# A helical minibinder against a bacterial GAF domain

The site on this bacterial GAF domain-containing protein combines two kinds of chemistry. Its helices present a hydrophobic patch of leucine, valine and methionine, bordered by glutamates, lysines and arginine. A binder has to cover the nonpolar surface while accommodating the charges around it. All structures here are computed, and so is every verdict on whether a mutation strengthens, weakens or maintains binding; none is measured.

Target sequence: MQTAPIPENESERIASLKKLQILDTPPEERFDLLTKLATKVFNVPISTITLVDANREWFKSVCGLDEKEGDRAISFCGHGMLADEILVIPDAEKDPRFFDNPMVIGEPFIRFYAGVPLFSEDGQRVGTFCIKGHEPREITEEEKETLIMMAKLAELAINTHNLQLKGSKA

Starting binder, 68 residues: SSREEIVEEKEREAKHAINKIRRYAARLFSSDDDDDEEKRKEREEILEQIEKALDRVFEILRRAFRRR

Folding the sequences together gives this model.
Amino acid sequence: MQTAPIPENESERIASLKKLQILDTPPEERFDLLTKLATKVFNVPISTITLVDANREWFKSVCGLDEKEGDRAISFCGHGMLADEILVIPDAEKDPRFFDNPMVIGEPFIRFYAGVPLFSEDGQRVGTFCIKGHEPREITEEEKETLIMMAKLAELAINTHNLQLKGSKA
Amino acid sequence: SSREEIVEEKEREAKHAINKIRRYAARLFSSDDDDDEEKRKEREEILEQIEKALDRVFEILRRAFRRR
């Protein structure tokens, strides 16, 4: 198992993430609509909007899993956050980074992953929008484009979260 | 750029993303691979749910962009 590298600008990244004021907030419809949408459009059992904190991955929205967070050290989204456009793992059992990952060799037995990095407005990599499956899978270019578009909506939603918390502009 | 230009740009980005997703979903769930009327109705219901969700996401985002 390979843990995703820590970016050189990690302290700036974490500062940007904290500025969003999104960590440990309650579930919200605008995010839950997106993960539920992704499970239907891609016919996958799992979708998440994941924020990558210093030591954990935290799910602003999760469809298909019960956990609210996981260990960053074993996270697929720790790798997906660092992708140029999209990280696609057609079969985790055949990937040198993941074949012995606890989530591959045990519950939830992940095989397929696709994840798109999410950026804060100041350009920092704060998380991913992803889909996961229990069976090996290829995805088409059209499917990649569609997932990237869903990630854009999640990204826009994340970057307006602080404005939402202000709620009652006087 | 001005506040209004920033809001308009974000709305265009959201609308573009929504339209791409809607087009893909319409193609996927309007497939005629299935002659069974019950399965066709199920796909139409899923597509309707998707379009409703996309409209709702856009409305939420648009309101957030226009706050300060």

Helix 1 of the binder lies along target residues E142 to L156. Helix 2 crosses target E29 to V41 and reaches L156, A157 and T160. Each variant is built on the current lead, the best design so far, and compared with it. All mutations are in the binder.

## The rim near target V41, K40 and E29

Y24->F, in helix 1, is predicted to impair binding. The tyrosine rests against target V41, E142 and T146, and phenylalanine keeps these neighbors while adding E143. Removing a hydroxyl beside glutamates could be unfavorable, but no hydrogen bond is seen to break, and the contacts leave the loss unexplained.

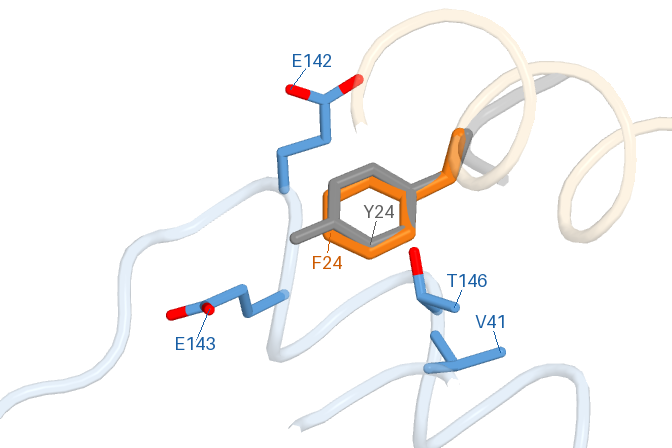
Y24->F beside target V41, E142, E143 and T146, with the old side chain in gray, the new one in orange and target residues in blue. These views use one predicted model apiece and draw its polar contacts as dashes; the discussion ignores those that don't recur across predictions.

Combining Y24->F with Q49->E, in helix 2, gives a variant expected to be a weaker binder. F24 sits as it does alone, while the hydrogen bond from Q49 to target K40 becomes a salt bridge. Whatever that charge pair contributes, the combination falls short of the starting design.

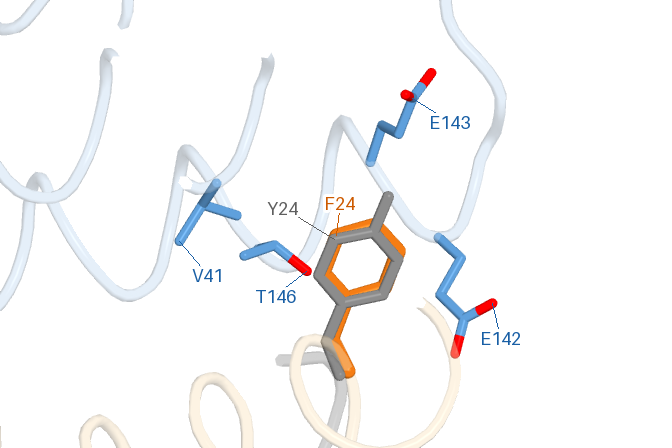
Y24->F in the double variant, with target V41, E142, E143 and T146.

R56->Y, in helix 2, brings a large predicted loss. Arginine lies against target L33 and E29 and forms a salt bridge with the latter. Tyrosine is neutral and carries a rigid ring, so both charge and shape may be at fault. The variant cannot be placed reliably on the target, leaving its contacts unknown.

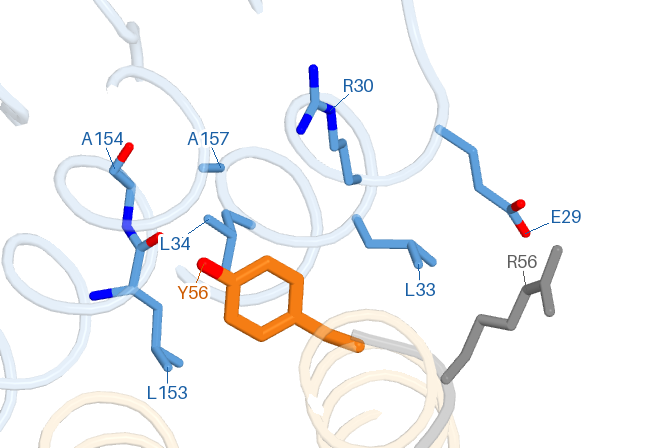
R56->Y laid onto the earlier design's pose, near target E29, R30, L33 and L34.

With Q49->E alone, the binder is predicted to bind more tightly. Glutamate is nearly the size of glutamine, and it replaces the hydrogen bond to target K40 with a salt bridge, probably adding attraction without demanding more room. This also points to Y24->F as the liability in the earlier pair. The variant becomes the current lead, and E49 is carried forward.

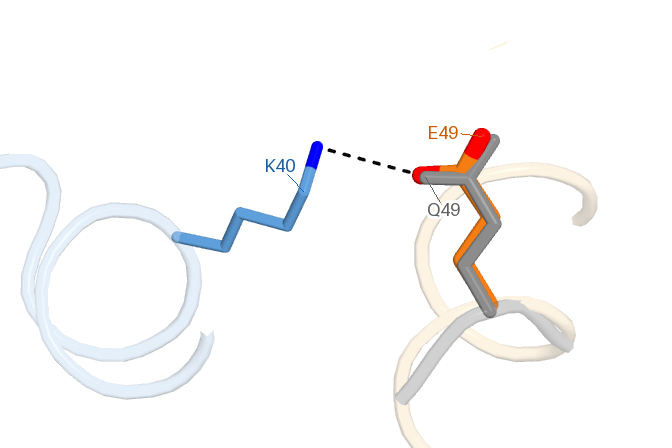
Q49->E next to target K40.

## The helical faces over the hydrophobic patch

A14->P, in helix 1, makes the design far less likely to bind, by the model. The alanine only grazes target L153 and L156, yet the proline variant has no dependable bound structure. Proline lacks the backbone NH that a helix uses for hydrogen bonding, so it probably distorts the segment that presents the neighboring interface residues.

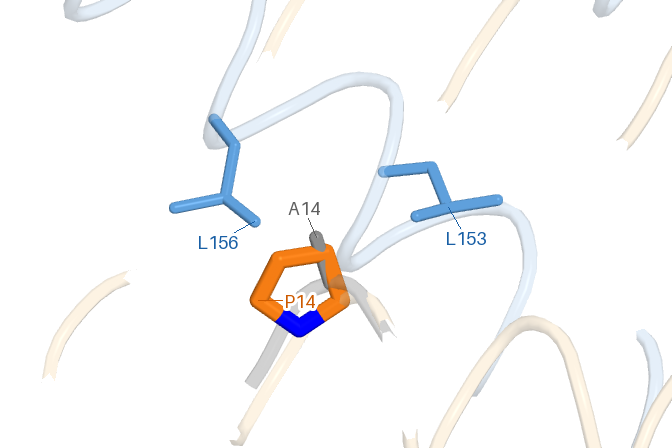
A14->P near target L153 and L156.

K20->L, also in helix 1, is predicted to weaken binding. Lysine both pairs with target E145 and lies against M149. Leucine keeps only the methionine contact, so it may be giving up the interaction with E145 without supplying anything in return.

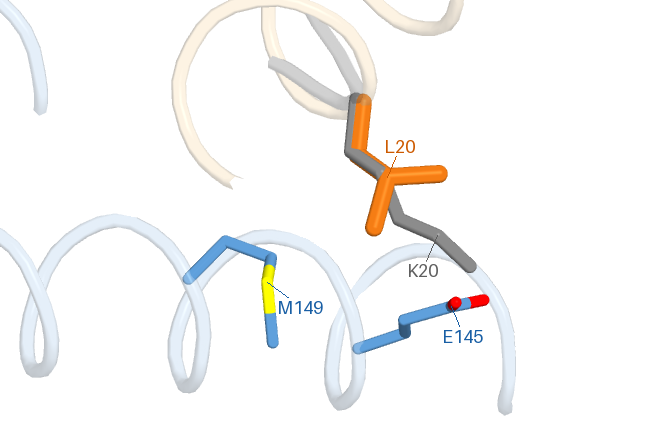
K20->L with target E145 and M149.

For I50->W, in helix 2, the predicted loss is large. Isoleucine nestles against target L37 and V41, whereas the tryptophan variant yields no trustworthy arrangement of the complex. Both side chains are hydrophobic, which suggests that the much larger indole ring does not fit.

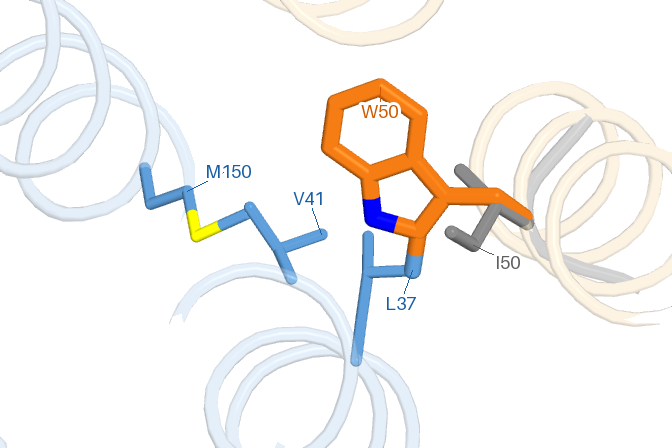
I50->W among target L37, V41 and M150.

I18->L, in helix 1, is expected to produce a much weaker binder. Both isomers touch target L153, although the variant loses a distant hydrogen bond between binder R67 and target Q164. Moving the side-chain branch might shift how the helices sit, but the contacts do little to account for so large an effect.

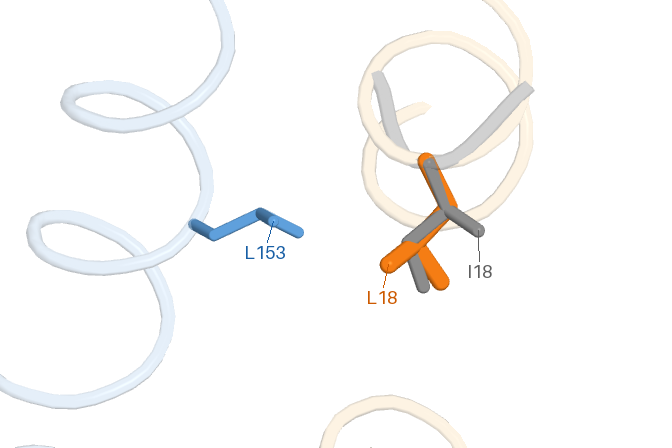
I18->L against target L153.

The I21->V variant, one turn along helix 1, is predicted to bind more weakly. Isoleucine spans target M149 and M150, while valine, one carbon shorter, reaches only M150. Binder R67 again loses its bond to target Q164. Less complete coverage of the methionines is a plausible cause.

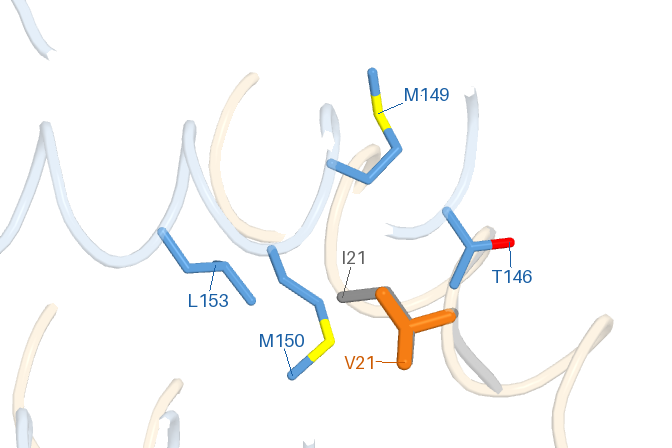
I21->V with target T146, M149, M150 and L153.

## The acidic borders and the methionine pair

Together, R27->L in helix 1 and R56->E in helix 2 are predicted to impair binding severely. L27 gives up the salt bridge to target E142 and finds no lasting partner, while E56 places a negative charge beside target E29. Binder Y24 picks up target E143, but binder L61 and R67 lose target L156 and Q164, respectively. Both mutations remove a positive charge facing a glutamate, and their shares of the loss cannot be separated.

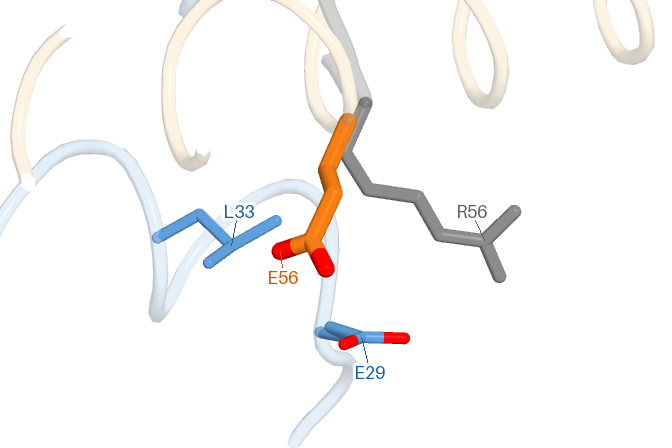
R56->E in the double variant, near target E29 and L33.

K20->V combined with R27->K gives a predicted gain. Valine drops the salt bridge to target E145 but rests against both E145 and M149, and K27 preserves the charge pairing with target E142. Binder I50 gains contact with target K40, while the L61 contact with target L156 and the R67 bond to target Q164 disappear.

Valine may fit position 20 better than leucine, which does not contact E145, but neither mutation is tested alone, so the credit belongs to the pair. Evidently the model can do without the E145 salt bridge and the Q164 hydrogen bond. This variant becomes the current lead, carrying V20, K27 and E49.

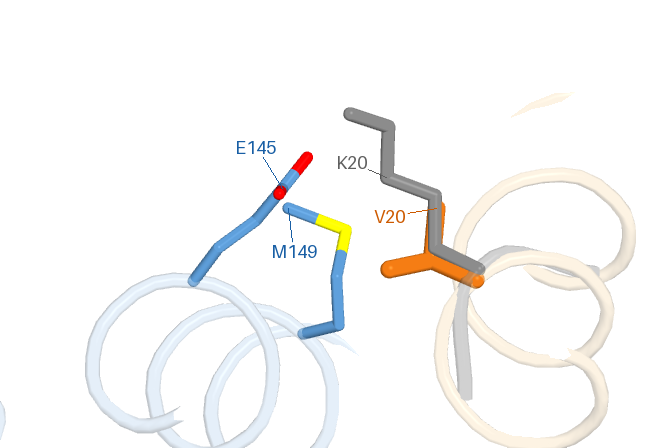
K20->V in the double variant, with target E145 and M149.

I21->F is expected to be a far weaker binder than this lead, in which I21 touches target T146, M149 and M150. The ring loses M149 and extends toward target L37 and V41, which binder I50 already covers. Elsewhere, I50 loses target K40 and binder K27 settles against target E142. Crowding is a plausible explanation. Valine and phenylalanine both forfeit M149, suggesting that this position needs a close match in size.

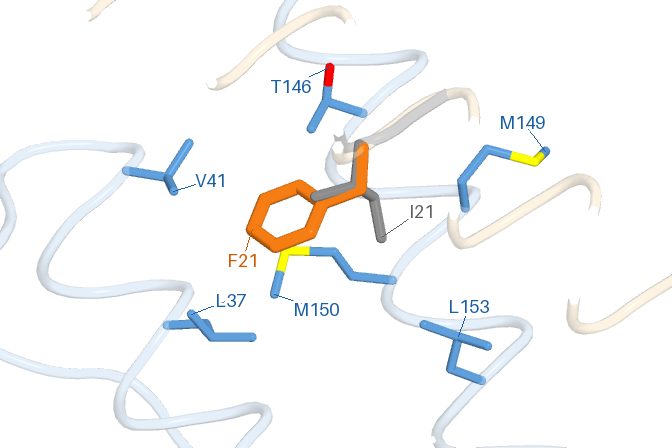
I21->F among target L37, V41, T146, M149 and M150.

A large predicted loss follows V20->R with I21->V. Arginine restores a salt bridge to target E145 and stays on M149, but V21 retains only M150, and binder I50 parts from target K40 and V41. The recovered charge pair apparently cannot offset the thinner hydrophobic packing.

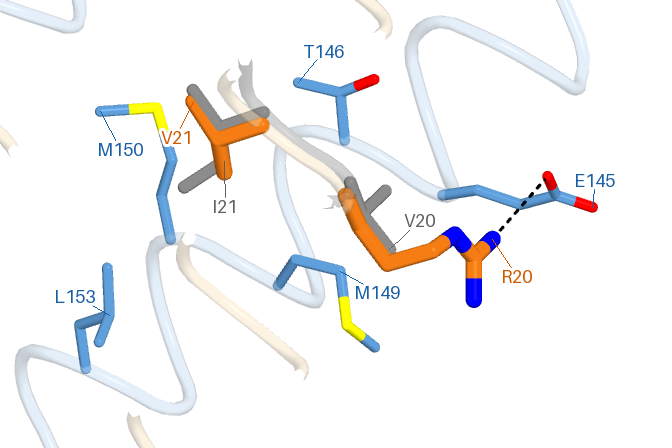
V20->R and I21->V with target E145, T146, M149 and M150.

V20->R on its own is predicted to bind more weakly than the current lead, though the drop is smaller than with V21 present. The salt bridge to target E145 and the M149 contact are there, but binder I21 loses target T146 and binder I50 loses target K40. The long side chain may disturb nearby packing, and an exposed salt bridge often gains little because both charges are already well solvated.

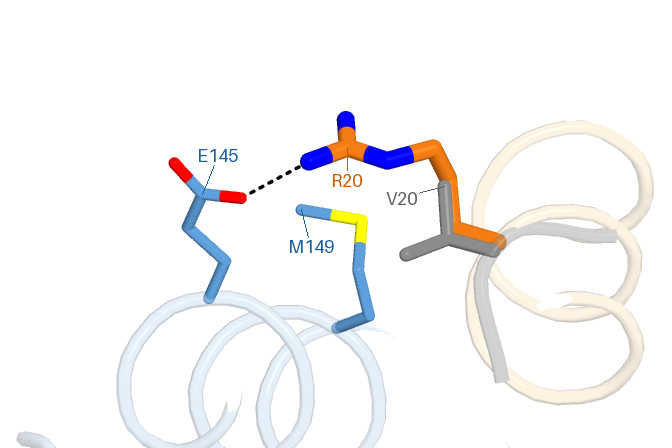
V20->R with target E145 and M149.

Pairing V20->R with I46->R, in helix 2, also results in a predicted loss. R20 makes the same contacts as before, and position 46 only brushes target K40 with either side chain. Binder K27 gains packing against target E142, while binder I50 and A64 lose target K40 and T160, respectively. The outcome resembles that of V20->R alone, so R46 shows no clear effect.

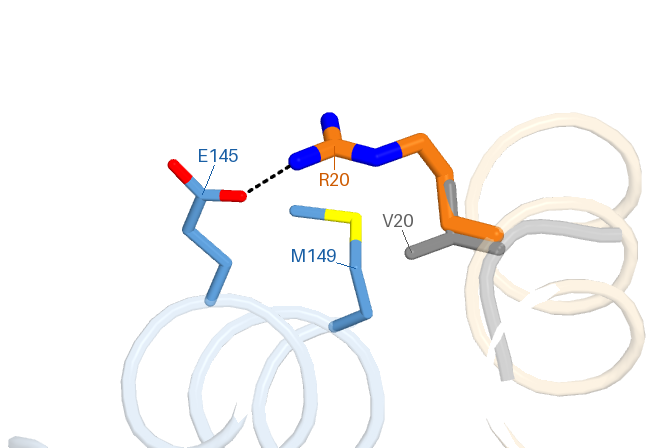
V20->R in the variant that also carries I46->R, with target E145 and M149.

## Around target V41 and the L33–K40 helix

Y24->F with I46->R leaves predicted binding about the same. In the current lead, Y24 already touches target V41, E142, E143 and T146, and F24 keeps them all. R46 remains at the fringe of target K40. Binder R67 gains target G167, and binder I50 and A64 again lose target K40 and T160. These shifts appear minor or mutually offsetting, and the lead is retained.

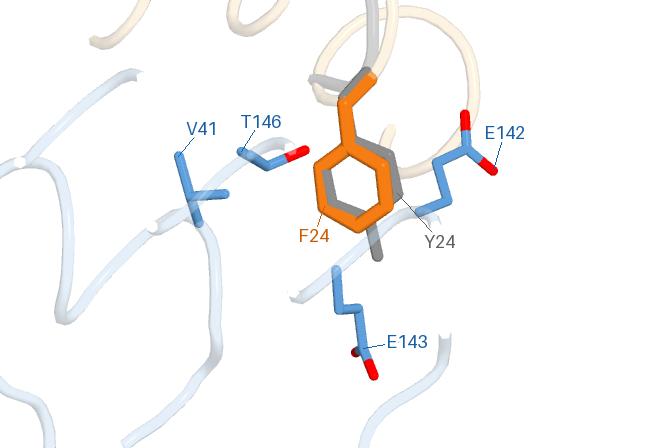
Y24->F in the variant that also carries I46->R, with target V41, E142, E143 and T146.

A53->F, in helix 2, makes binding less likely, by the model. Alanine touches only target L37, whereas the ring spreads across L33, K36, L37 and K40. Target K40 now lies against binder E49 and loses contact with I50. The broader footprint brings no benefit, perhaps because a small residue here lets the helices approach closely.

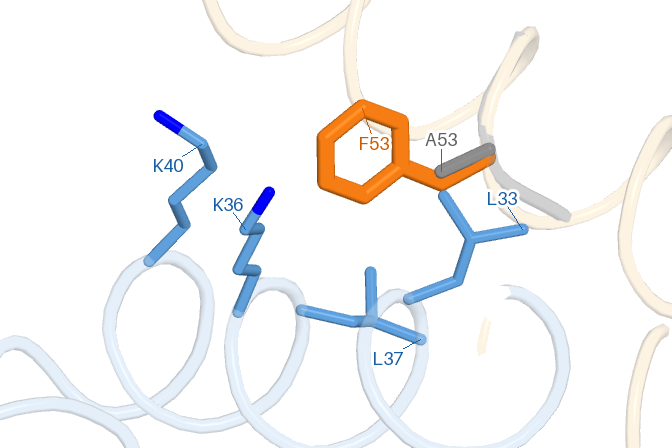
A53->F against target L33, K36, L37 and K40.

I60->D, further along helix 2, produces no clear change in predicted binding. Isoleucine lies against target E29 and R30, and aspartate keeps the R30 contact while bringing a like charge near E29. Binder L61 regains target L156, and I50 loses target K40. The nearby positive charge of R30 may balance the repulsion. The current lead keeps I60.

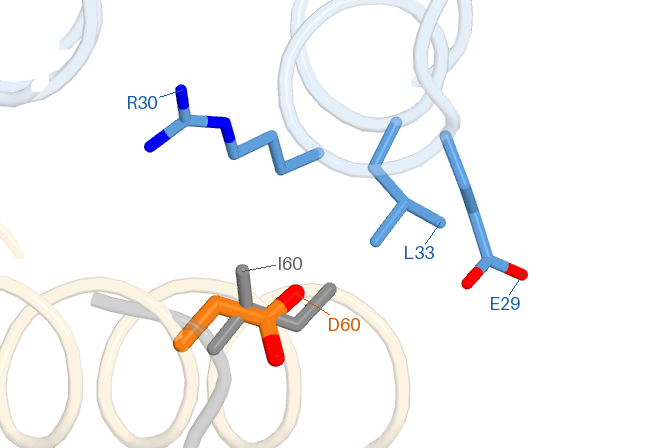
I60->D near target E29, R30 and L33.

Y24->F alone, now on the current lead, is predicted to bind about as well as that lead. The ring keeps target V41, E142, E143 and T146, while binder L61 gains target L156 and I50 loses target K40. The same mutation is unfavorable in the starting design, so the value of the hydroxyl seems to depend on the rest of the binder. Y24 is retained.

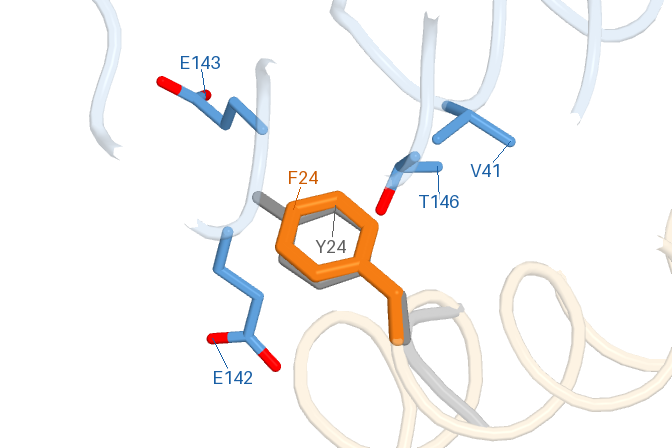
Y24->F as a single mutation, with target V41, E142, E143 and T146.

## What the target wants from a binder

The best design carries K20->V, R27->K and Q49->E. Its modelled interface is confident, and it is expected to be a much stronger binder than the starting design.

Final binder: SSREEIVEEKEREAKHAINVIRRYAAKLFSSDDDDDEEKRKEREEILEEIEKALDRVFEILRRAFRRR

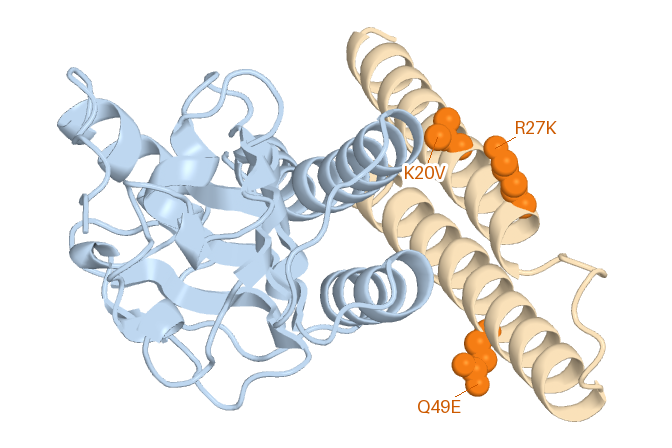
The final complex, with the target in pale blue, the binder in pale orange and the side chains changed from the start as orange spheres.

At the center, the predictions favor aliphatic side chains of closely matched size: binder I21 on target M149 and M150, I18 on L153, I50 on L37 and V41, and a small A53 on L37. Binder A17, L54, V57, L61, A64 and F65 complete the hydrophobic face, although they are not varied. At position 24, tyrosine is the safer ring, since phenylalanine at best matches it.

At the rim, the predictions favor a glutamate at binder position 49 facing target K40, and support keeping positive charges at 27 and 56 facing target E142 and E29. Binder K10 pairs with target E121 but is untested. Position 20 does best with valine, in combination with K27, even at the cost of a salt bridge. Positions 46 and 60 appear more tolerant.

The model disfavors proline at 14 within helix 1, bulky rings at 21, 50, 53 and 56, leucine at 18 or 20, valine at 21, and removing the positive charges at 27 and 56 together. Added contacts and salt bridges appear worthwhile only when the close fit over the hydrophobic patch survives.